The target was a bacterial protein annotated as a likely transcriptional regulator, or possibly one domain of it. The site lay across helices and adjoining loops that carried charged, hydroxyl-bearing and hydrophobic side chains.

Target sequence: MITEFGKALRKLRIDRGEILKTMAEKLNMTSSYLSAIECGKRNIPSDLISKLASIYDLTEEEQEILSEARDKSLTSIEIELSTNNAFKRDLALQFARKFDDMDDELAEQILKFLNHNKEE

The starting binder was a nanobody of 120 residues: DVQLVESGGGLVQAGGSLGLSCAASGTKSNDNDMGWYRQAPGKQREMVATSTTSGITSYADSAKGRFTISRDNAKNTVYLQMNSLKPEDTAVYYCNYGEQVDADGLQEYWGQGTQVTVSS

Here is the predicted structure of the unmutated complex.
């Protein structure tokens, strides 16, 4: 099963006329390791997109496409609770506790609220 | 077909060392990846270490600094030296052999697995 990040890497290889082995060699890794990353069996190294950008001369738009695909491939997130803001801390904890009970309608409303704040 | 025979598993105390070996037969490619995956009870199988015939290696973060993969290409044999073993290393360890079959695909073969148990 291929992740969204894996799909983005395969598209990059298709656009550049390369195969899995070629990309893995340029990244100095095994084809097995790169394949595991693409299928979600390995975490995506934090420097992988920057390495790809250097190797393939990626534009900022291309790097953003990879970053978005990486974010979509996440199965969990962590929120650091070391902030001094008690309101944000309580918000994070409440969100984590209520996430499994949240239906899609509520989730959409929360997303619209978050996006509305940014656009103002 | 490629067949893989693992050996070297067993019971060891925490802090100890253990060496695994895996011999491949029926191979047709001189350009392949071999490596080790593991699966603990209730967890997904994860990559531990892989190596190409040219000596490029990849390690899981949990293995770096403690485990060393090596190969004898003449014997089509891969080895995993595991040092400083911890109880969380307890798992069935599977040998893996992979060769590229198309632009993005690996044909993979798996051993039957060997149990490694690390007691506290």
């Amino acid at each position: 099963m291929i992740t969204e990040f894996g799909k983005a890497l395969r598209k990059l290889r298709i656009d550049r006329g390369e195969i899995l082995k070629t990309m893995a060699e340029k990244l100095n890794m095994t084809s097995s390791y790169l394949s595991a990353i693409e299928c979600g069996k390995r975490n995506i190294p934090s420097d992988l997109i920057s390495k790809l950008a250097s190797i393939y001369d990626l534009t900022e738009e291309e790097q953003e496409i990879l970053s978005e695909a990486r974010d979509k491939s996440l199965t969990s997130i962590e929120i650091e609770l070391s902030t001094n803001n008690a309101f944000k801390r309580d918000l994070a904890l409440q969100f984590a506790r209520k996430f499994d009970d949240m239906d899609d309608e509520l989730a959409e409303q929360i997303l619209k609220f978050l996006n509305h704040n940014k656009e103002e | 077909d490629v067949q893989l025979v693992e050996s070297g598993g067993g019971l060891v105390q925490a802090g100890g060392s253990l060496g695994l070996s895996c011999a491949a037969s029926g191979t047709k490619s001189n350009d392949n990846d071999m490596g080790w995956y593991r699966q603990a009870p209730g967890k997904q199988r994860e990559m531990v270490a892989t190596s190409t015939t040219s000596g490029i290696t990849s390690y899981a973060d949990s293995a770096k600094g403690r485990f060393t993969i090596s190969r004898d290409n003449a014997k089509n044999t891969v080895y995993l030296q595991m040092n400083s073993l911890k109880p969380e290393d307890t798992a069935v360890y599977y040998c893996n052999y992979g060769e590229q079959v198309d632009a993005d695909g690996l044909q993979e073969y798996w051993g039957q697995g060997t149990q490694v148990t690390v007691s506290s």

All structures and outcomes were computed, and none was tested by experiment. Residues are numbered sequentially along each chain, not by an antibody scheme. Each step edited the best nanobody so far, called the incumbent, within its binding loops (CDR1, CDR2 and CDR3).

## Step 1: Position 52

Swapping threonine 52 to serine in CDR2 ranked far better and gave a new incumbent. The starting design had no reliable modelled placement on the target, whereas this one did. Ser52 only grazed the target's Thr30, so its contacts did not explain the gain.

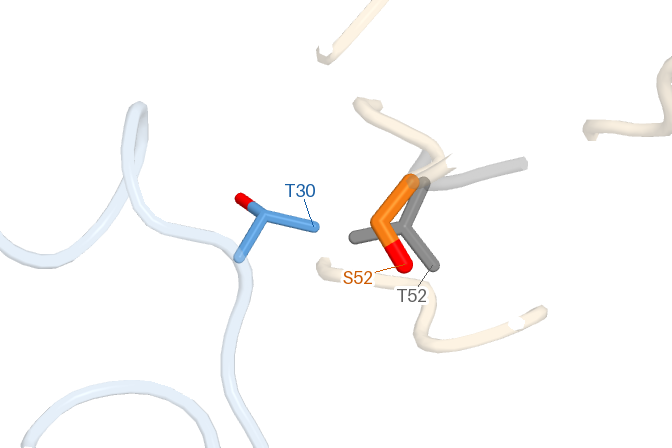
Threonine 52 to serine near target Thr30, with the old side chain in gray, the new one in orange and target residues in blue. These views use one predicted model apiece and draw its polar contacts as dashes; a bond that most other predictions lack is treated as absent in the text.

## Step 2: Position 33

Changing aspartate 33 to lysine in CDR1 ranked far worse. Asp33 had hydrogen-bonded to the backbone of target Ser31 and Ser32 and to the Ser32 side chain. A lysine side chain cannot accept hydrogen bonds, which may be why the variant found no settled pose.

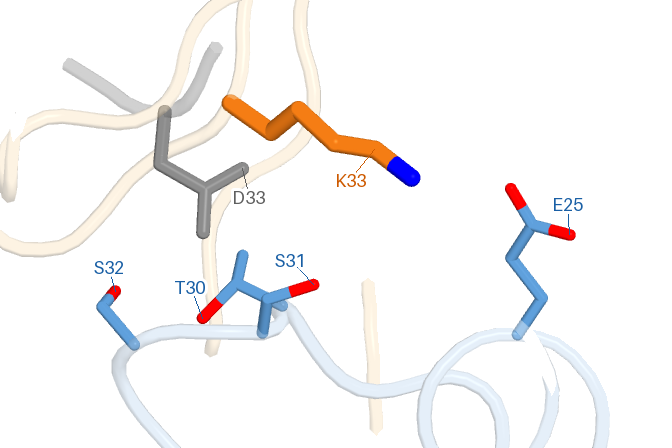
Aspartate 33 to lysine, with target Thr30, Ser31 and Ser32.

## Step 3: Positions 31 and 52

Together, aspartate 31 to tyrosine in CDR1 and serine 52 to glycine in CDR2 ranked worse. Tyr31 still lay against target Lys21 but lost the aspartate's salt bridge, while Gly52, like serine, only brushed target Thr30. The missing charge pair was a plausible cause, although neither swap was tried alone.

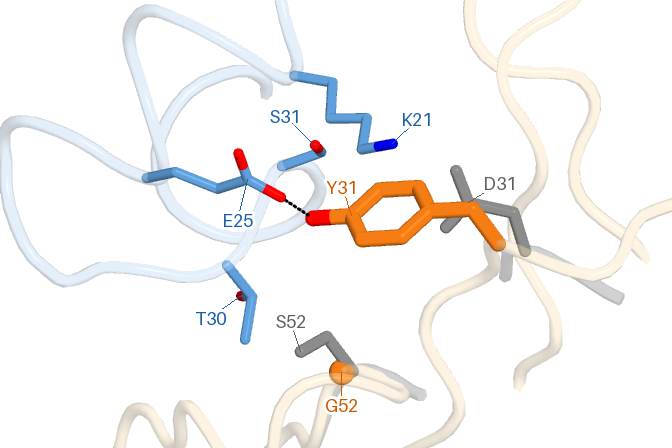
Aspartate 31 to tyrosine and serine 52 to glycine, with target Lys21 and Thr30.

## Step 4: Positions 33 and 54

With aspartate 33 to glutamate in CDR1 and serine 54 to asparagine in CDR2, the nanobody was predicted to bind more tightly, and both swaps were kept. Glu33, one carbon longer, preserved the aspartate's hydrogen bonds, added one to the side chain of target Ser31, and rested against target Thr30 and Ser31. Asn54 hydrogen-bonded to target Glu25, which serine had scarcely reached. Greater reach may have helped at either position or both.

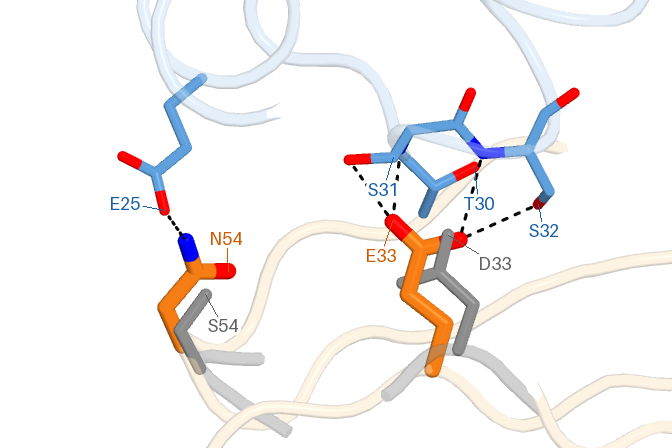
Aspartate 33 to glutamate and serine 54 to asparagine, with target Glu25, Thr30, Ser31 and Ser32.

## Step 5: Positions 54 and 57

Two CDR2 swaps, asparagine 54 to aspartate and threonine 57 to alanine, ranked far worse and left no dependable pose. Thr57 had only skimmed target Asn28 and Thr30. Suspicion therefore fell on Asp54, which replaced a hydrogen-bond donor with a negative charge beside target Glu25, but the two effects could not be separated.

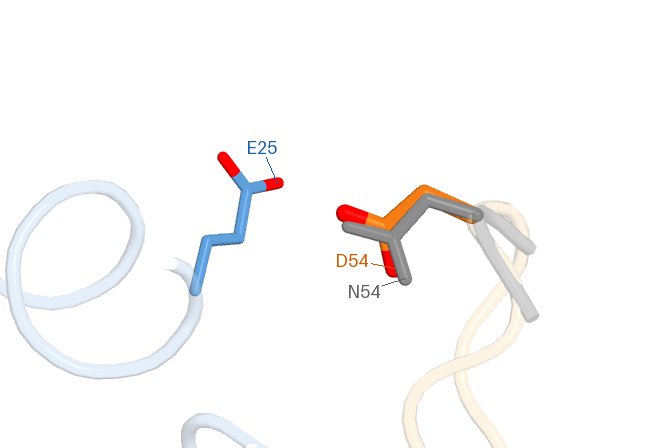
Asparagine 54 to aspartate near target Glu25, laid onto the earlier design's pose.

## Step 6: Position 103

Swapping alanine 103 to asparagine in CDR3 left the ranking about level, and the incumbent stayed. The hydrogen bond to target Leu20 survived, as suits a bond between two backbones. A new contact with target Ile19 brought no evident benefit.

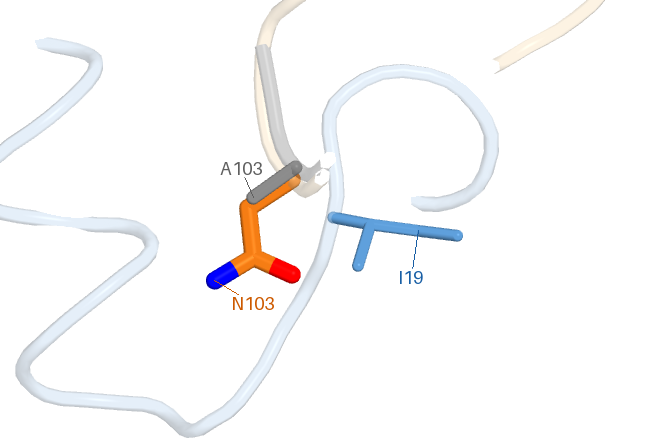
Alanine 103 to asparagine beside target Ile19.

## Step 7: Position 100

The CDR3 swap of glutamine 100 to threonine ranked far worse. Gln100 had leaned on target Ile19 and hydrogen-bonded to the backbone of target Lys21. The short, branched threonine probably could not span that distance, and the variant could not be placed with confidence.

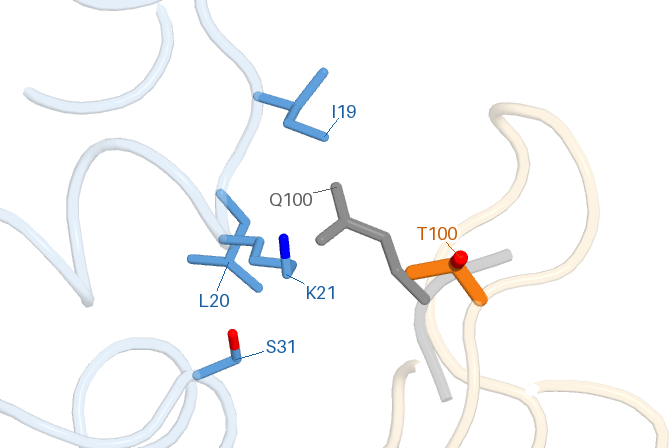
Glutamine 100 to threonine, laid onto the earlier design's pose, with target Ile19, Leu20 and Lys21.

## Step 8: Position 104

Changing aspartate 104 to leucine in CDR3 made predicted binding much weaker. Leu104 stayed against target Arg10 and hydrogen-bonded to it through its own backbone, but the salt bridge to target Arg13 vanished. So did the backbone bond between binder Ala103 and target Leu20. New packing by binder Thr50, Ser58 and Gln100 did not make up the loss.

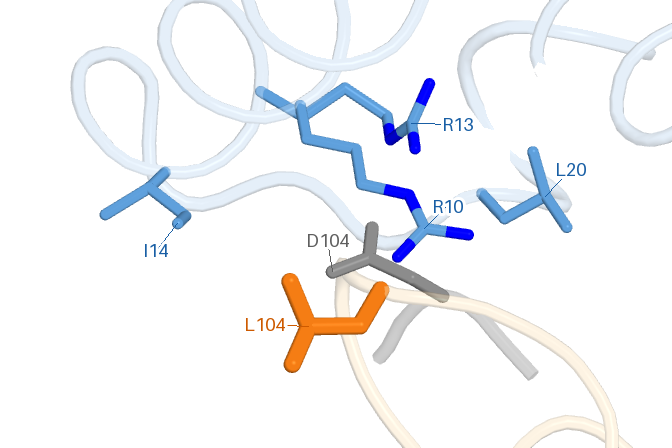
Aspartate 104 to leucine, with target Arg10, Arg13 and Leu20.

## Step 9: Position 31

A variant carrying aspartate 31 to glutamate in CDR1 ranked about the same and was not adopted. Glu31 gave up packing against target Lys21 but kept the salt bridge, suggesting that charge mattered more here than exact length.

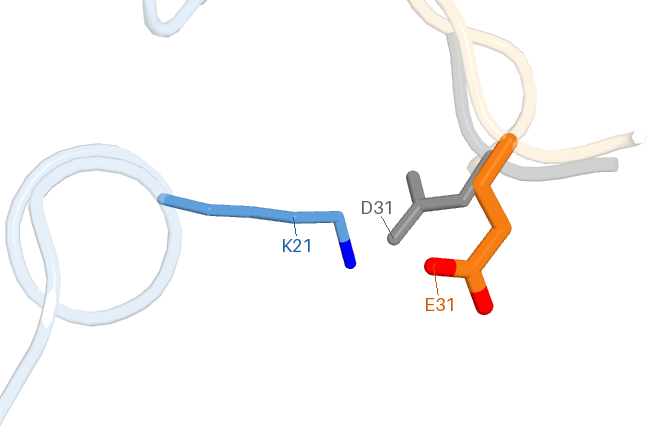
Aspartate 31 to glutamate beside target Lys21.

## Step 10: Position 58

After the swap of serine 58 to alanine in CDR2, the design was predicted to bind more weakly. Alanine still touched target Tyr33 but lacked the hydrogen bonds to the backbone and side chain of target Thr30. The serine's hydroxyl seemed to be the useful part.

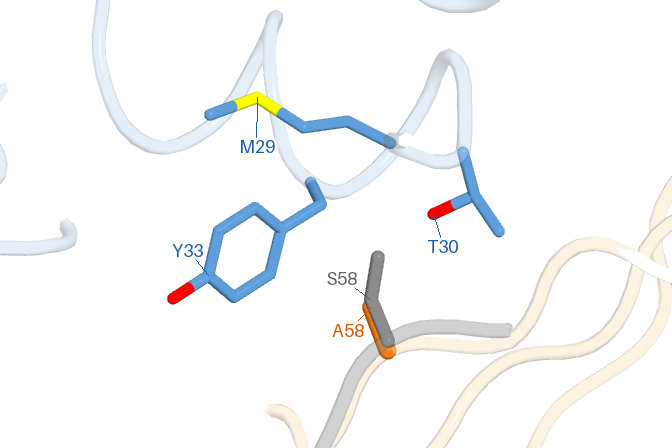
Serine 58 to alanine, with target Thr30 and Tyr33.

## Step 11: Position 33

Shortening glutamate 33 to serine ranked far worse, and no trustworthy pose emerged. Serine was presumably too short to reproduce the carboxylate's bonds to target Ser31 and Ser32. Because serine is neutral, the result suggested that losing the acid was costly even without lysine's positive charge.

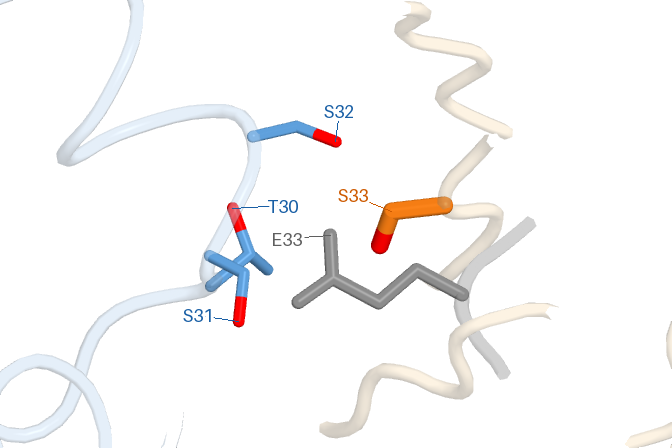
Glutamate 33 to serine, with target Thr30, Ser31 and Ser32.

## Step 12: Position 104

The swap of aspartate 104 to tyrosine ranked far worse. Like leucine, tyrosine kept contact with target Arg10 and lost the salt bridge to target Arg13. Both results pointed to a need for negative charge beside these arginines.

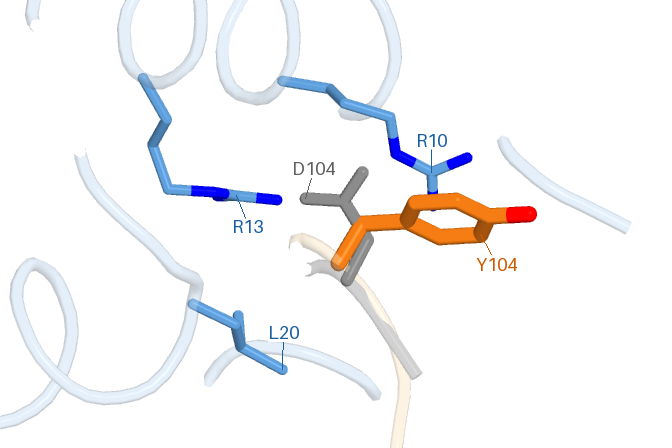
Aspartate 104 to tyrosine, with target Arg10 and Arg13.

## Step 13: Position 54

Changing asparagine 54 to leucine gave a design predicted to bind far more weakly. Leucine, similar in shape, pressed against target Glu25 without hydrogen-bonding to it. Setting a nonpolar group against that carboxylate was probably unfavorable.

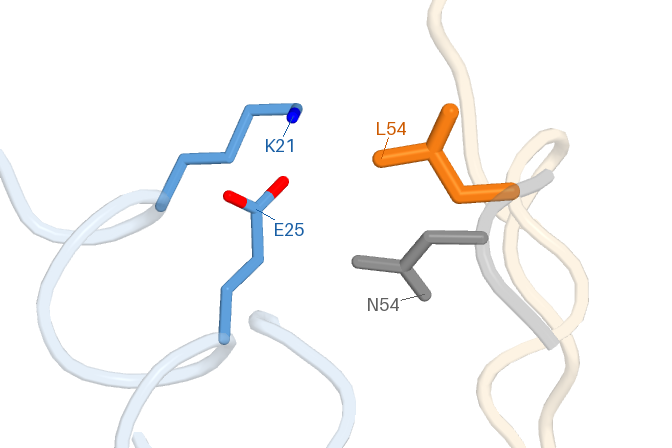
Asparagine 54 to leucine, with target Lys21 and Glu25.

## Step 14: Position 106

Enlarging leucine 106 to phenylalanine in CDR3 ranked far worse. Leu106 had fitted against target Leu20, Ser31 and Ser32, whereas the ring met only the serines. Its flat, rigid shape may have prevented the hydrophobic contact with Leu20.

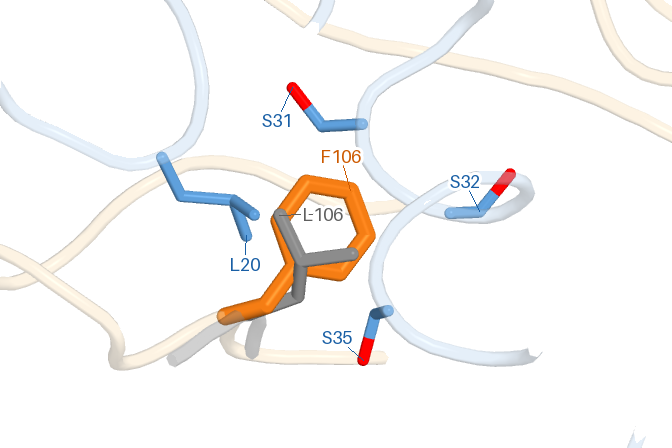
Leucine 106 to phenylalanine, with target Leu20, Ser31 and Ser32.

## Step 15: Position 103

Swapping alanine 103 to phenylalanine weakened predicted binding. Phe103 kept the backbone bond to target Leu20 and spread across target Ile14, Gly17, Glu18 and Ile19. These contacts did not explain the decline, but they showed that touching more of the target need not improve a design.

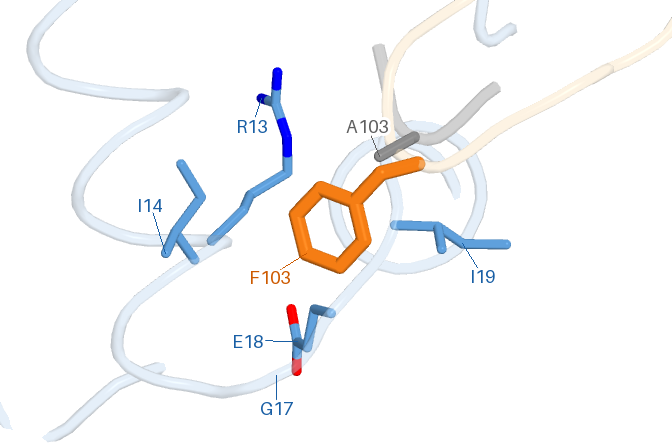
Alanine 103 to phenylalanine, with target Ile14, Gly17, Glu18 and Ile19.

## Step 16: Position 57

Changing threonine 57 to isoleucine in CDR2 made little difference to the ranking, so threonine remained. Ile57 kept a faint contact with target Thr30 and lost an equally faint one with target Asn28. The position appeared to be peripheral.

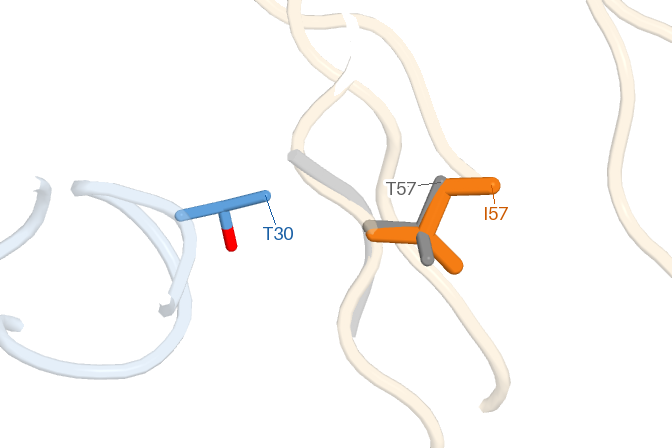
Threonine 57 to isoleucine near target Thr30.

## Step 17: Positions 33 and 103

Combining glutamate 33 to arginine with alanine 103 to valine ranked far worse and produced no convincing pose. Arginine removed the carboxylate that had engaged target Ser31 and Ser32. The lysine and serine results made this the likelier cause, although valine could have contributed.

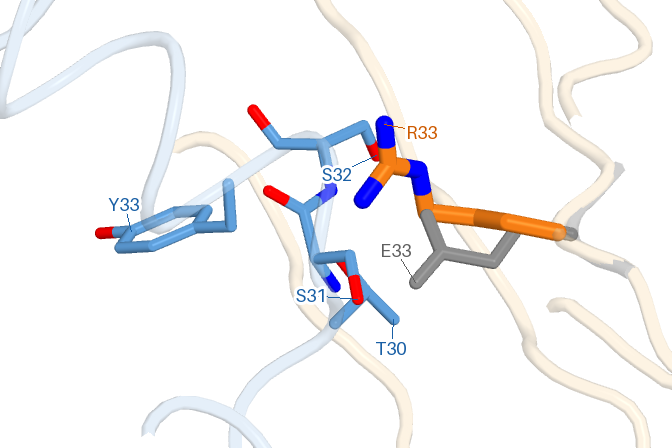
Glutamate 33 to arginine, laid onto the earlier design's pose, with target Thr30, Ser31 and Ser32.

## Step 18: Position 98

The CDR3 swap of glycine 98 to serine ranked better and was kept. Glycine had made no lasting contact, whereas Ser98 hydrogen-bonded to target Ser32, and binder Thr50 now also settled against that residue. The small hydroxyl side chain seemed to fill an unused space.

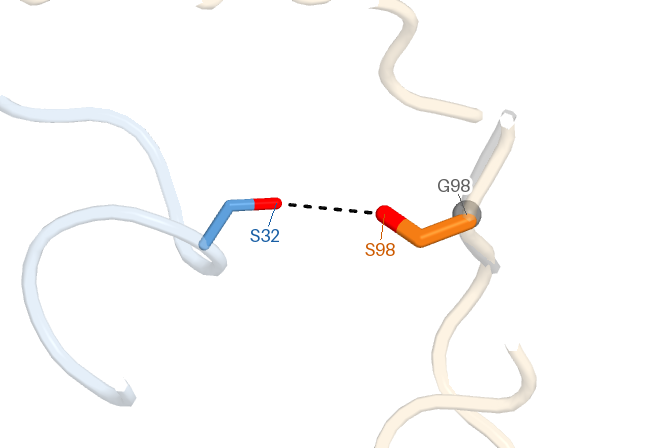
Glycine 98 to serine beside target Ser32.

## The final design

The incumbent after step 18 was the best overall: DVQLVESGGGLVQAGGSLGLSCAASGTKSNDNEMGWYRQAPGKQREMVATSSTNGITSYADSAKGRFTISRDNAKNTVYLQMNSLKPEDTAVYYCNYSEQVDADGLQEYWGQGTQVTVSS

It carried threonine 52 to serine, aspartate 33 to glutamate, serine 54 to asparagine and glycine 98 to serine. It ranked far better than the start, and its interface was predicted with moderate confidence.

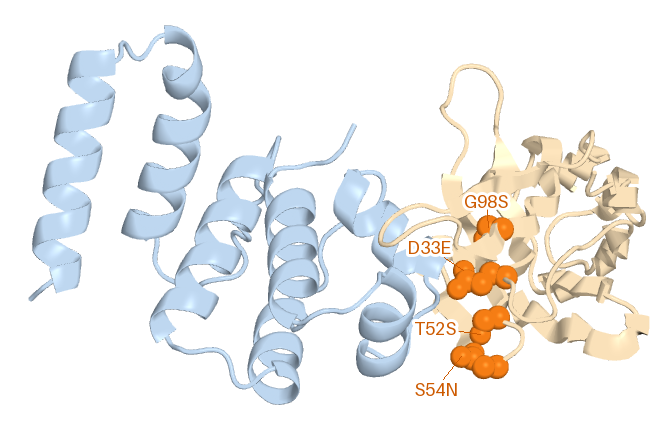
The final complex, with the target in pale blue, the binder in pale orange and side chains that differ from the start as orange spheres.

## What the target wanted from a binder

The predictions favored hydrogen-bond partners around target Thr30, Ser31 and Ser32: an acid at binder position 33 and small hydroxyl side chains at 58 and 98. Binder Met47, Thr50 and Ile56 also lined this patch but were never varied. Serine was preferred to threonine at binder position 52, for reasons that remained unclear.

The target's charged residues called for complementary partners, namely either acid at binder position 31 for Lys21, aspartate at 104 for Arg13, and a neutral donor such as asparagine at 54 for Glu25. Around target Ile19 and Leu20, the predictions favored the long amide of binder Gln100, a modest side chain at 103 and leucine at 106.

The binder changes to avoid were removing the acids at 33 and 104, deleting the hydroxyl at 58, shortening Gln100, placing a nonpolar or probably an acidic group at 54, and introducing phenylalanine at 103 or 106. In these models, packing did not substitute for a well-placed hydrogen bond or salt bridge.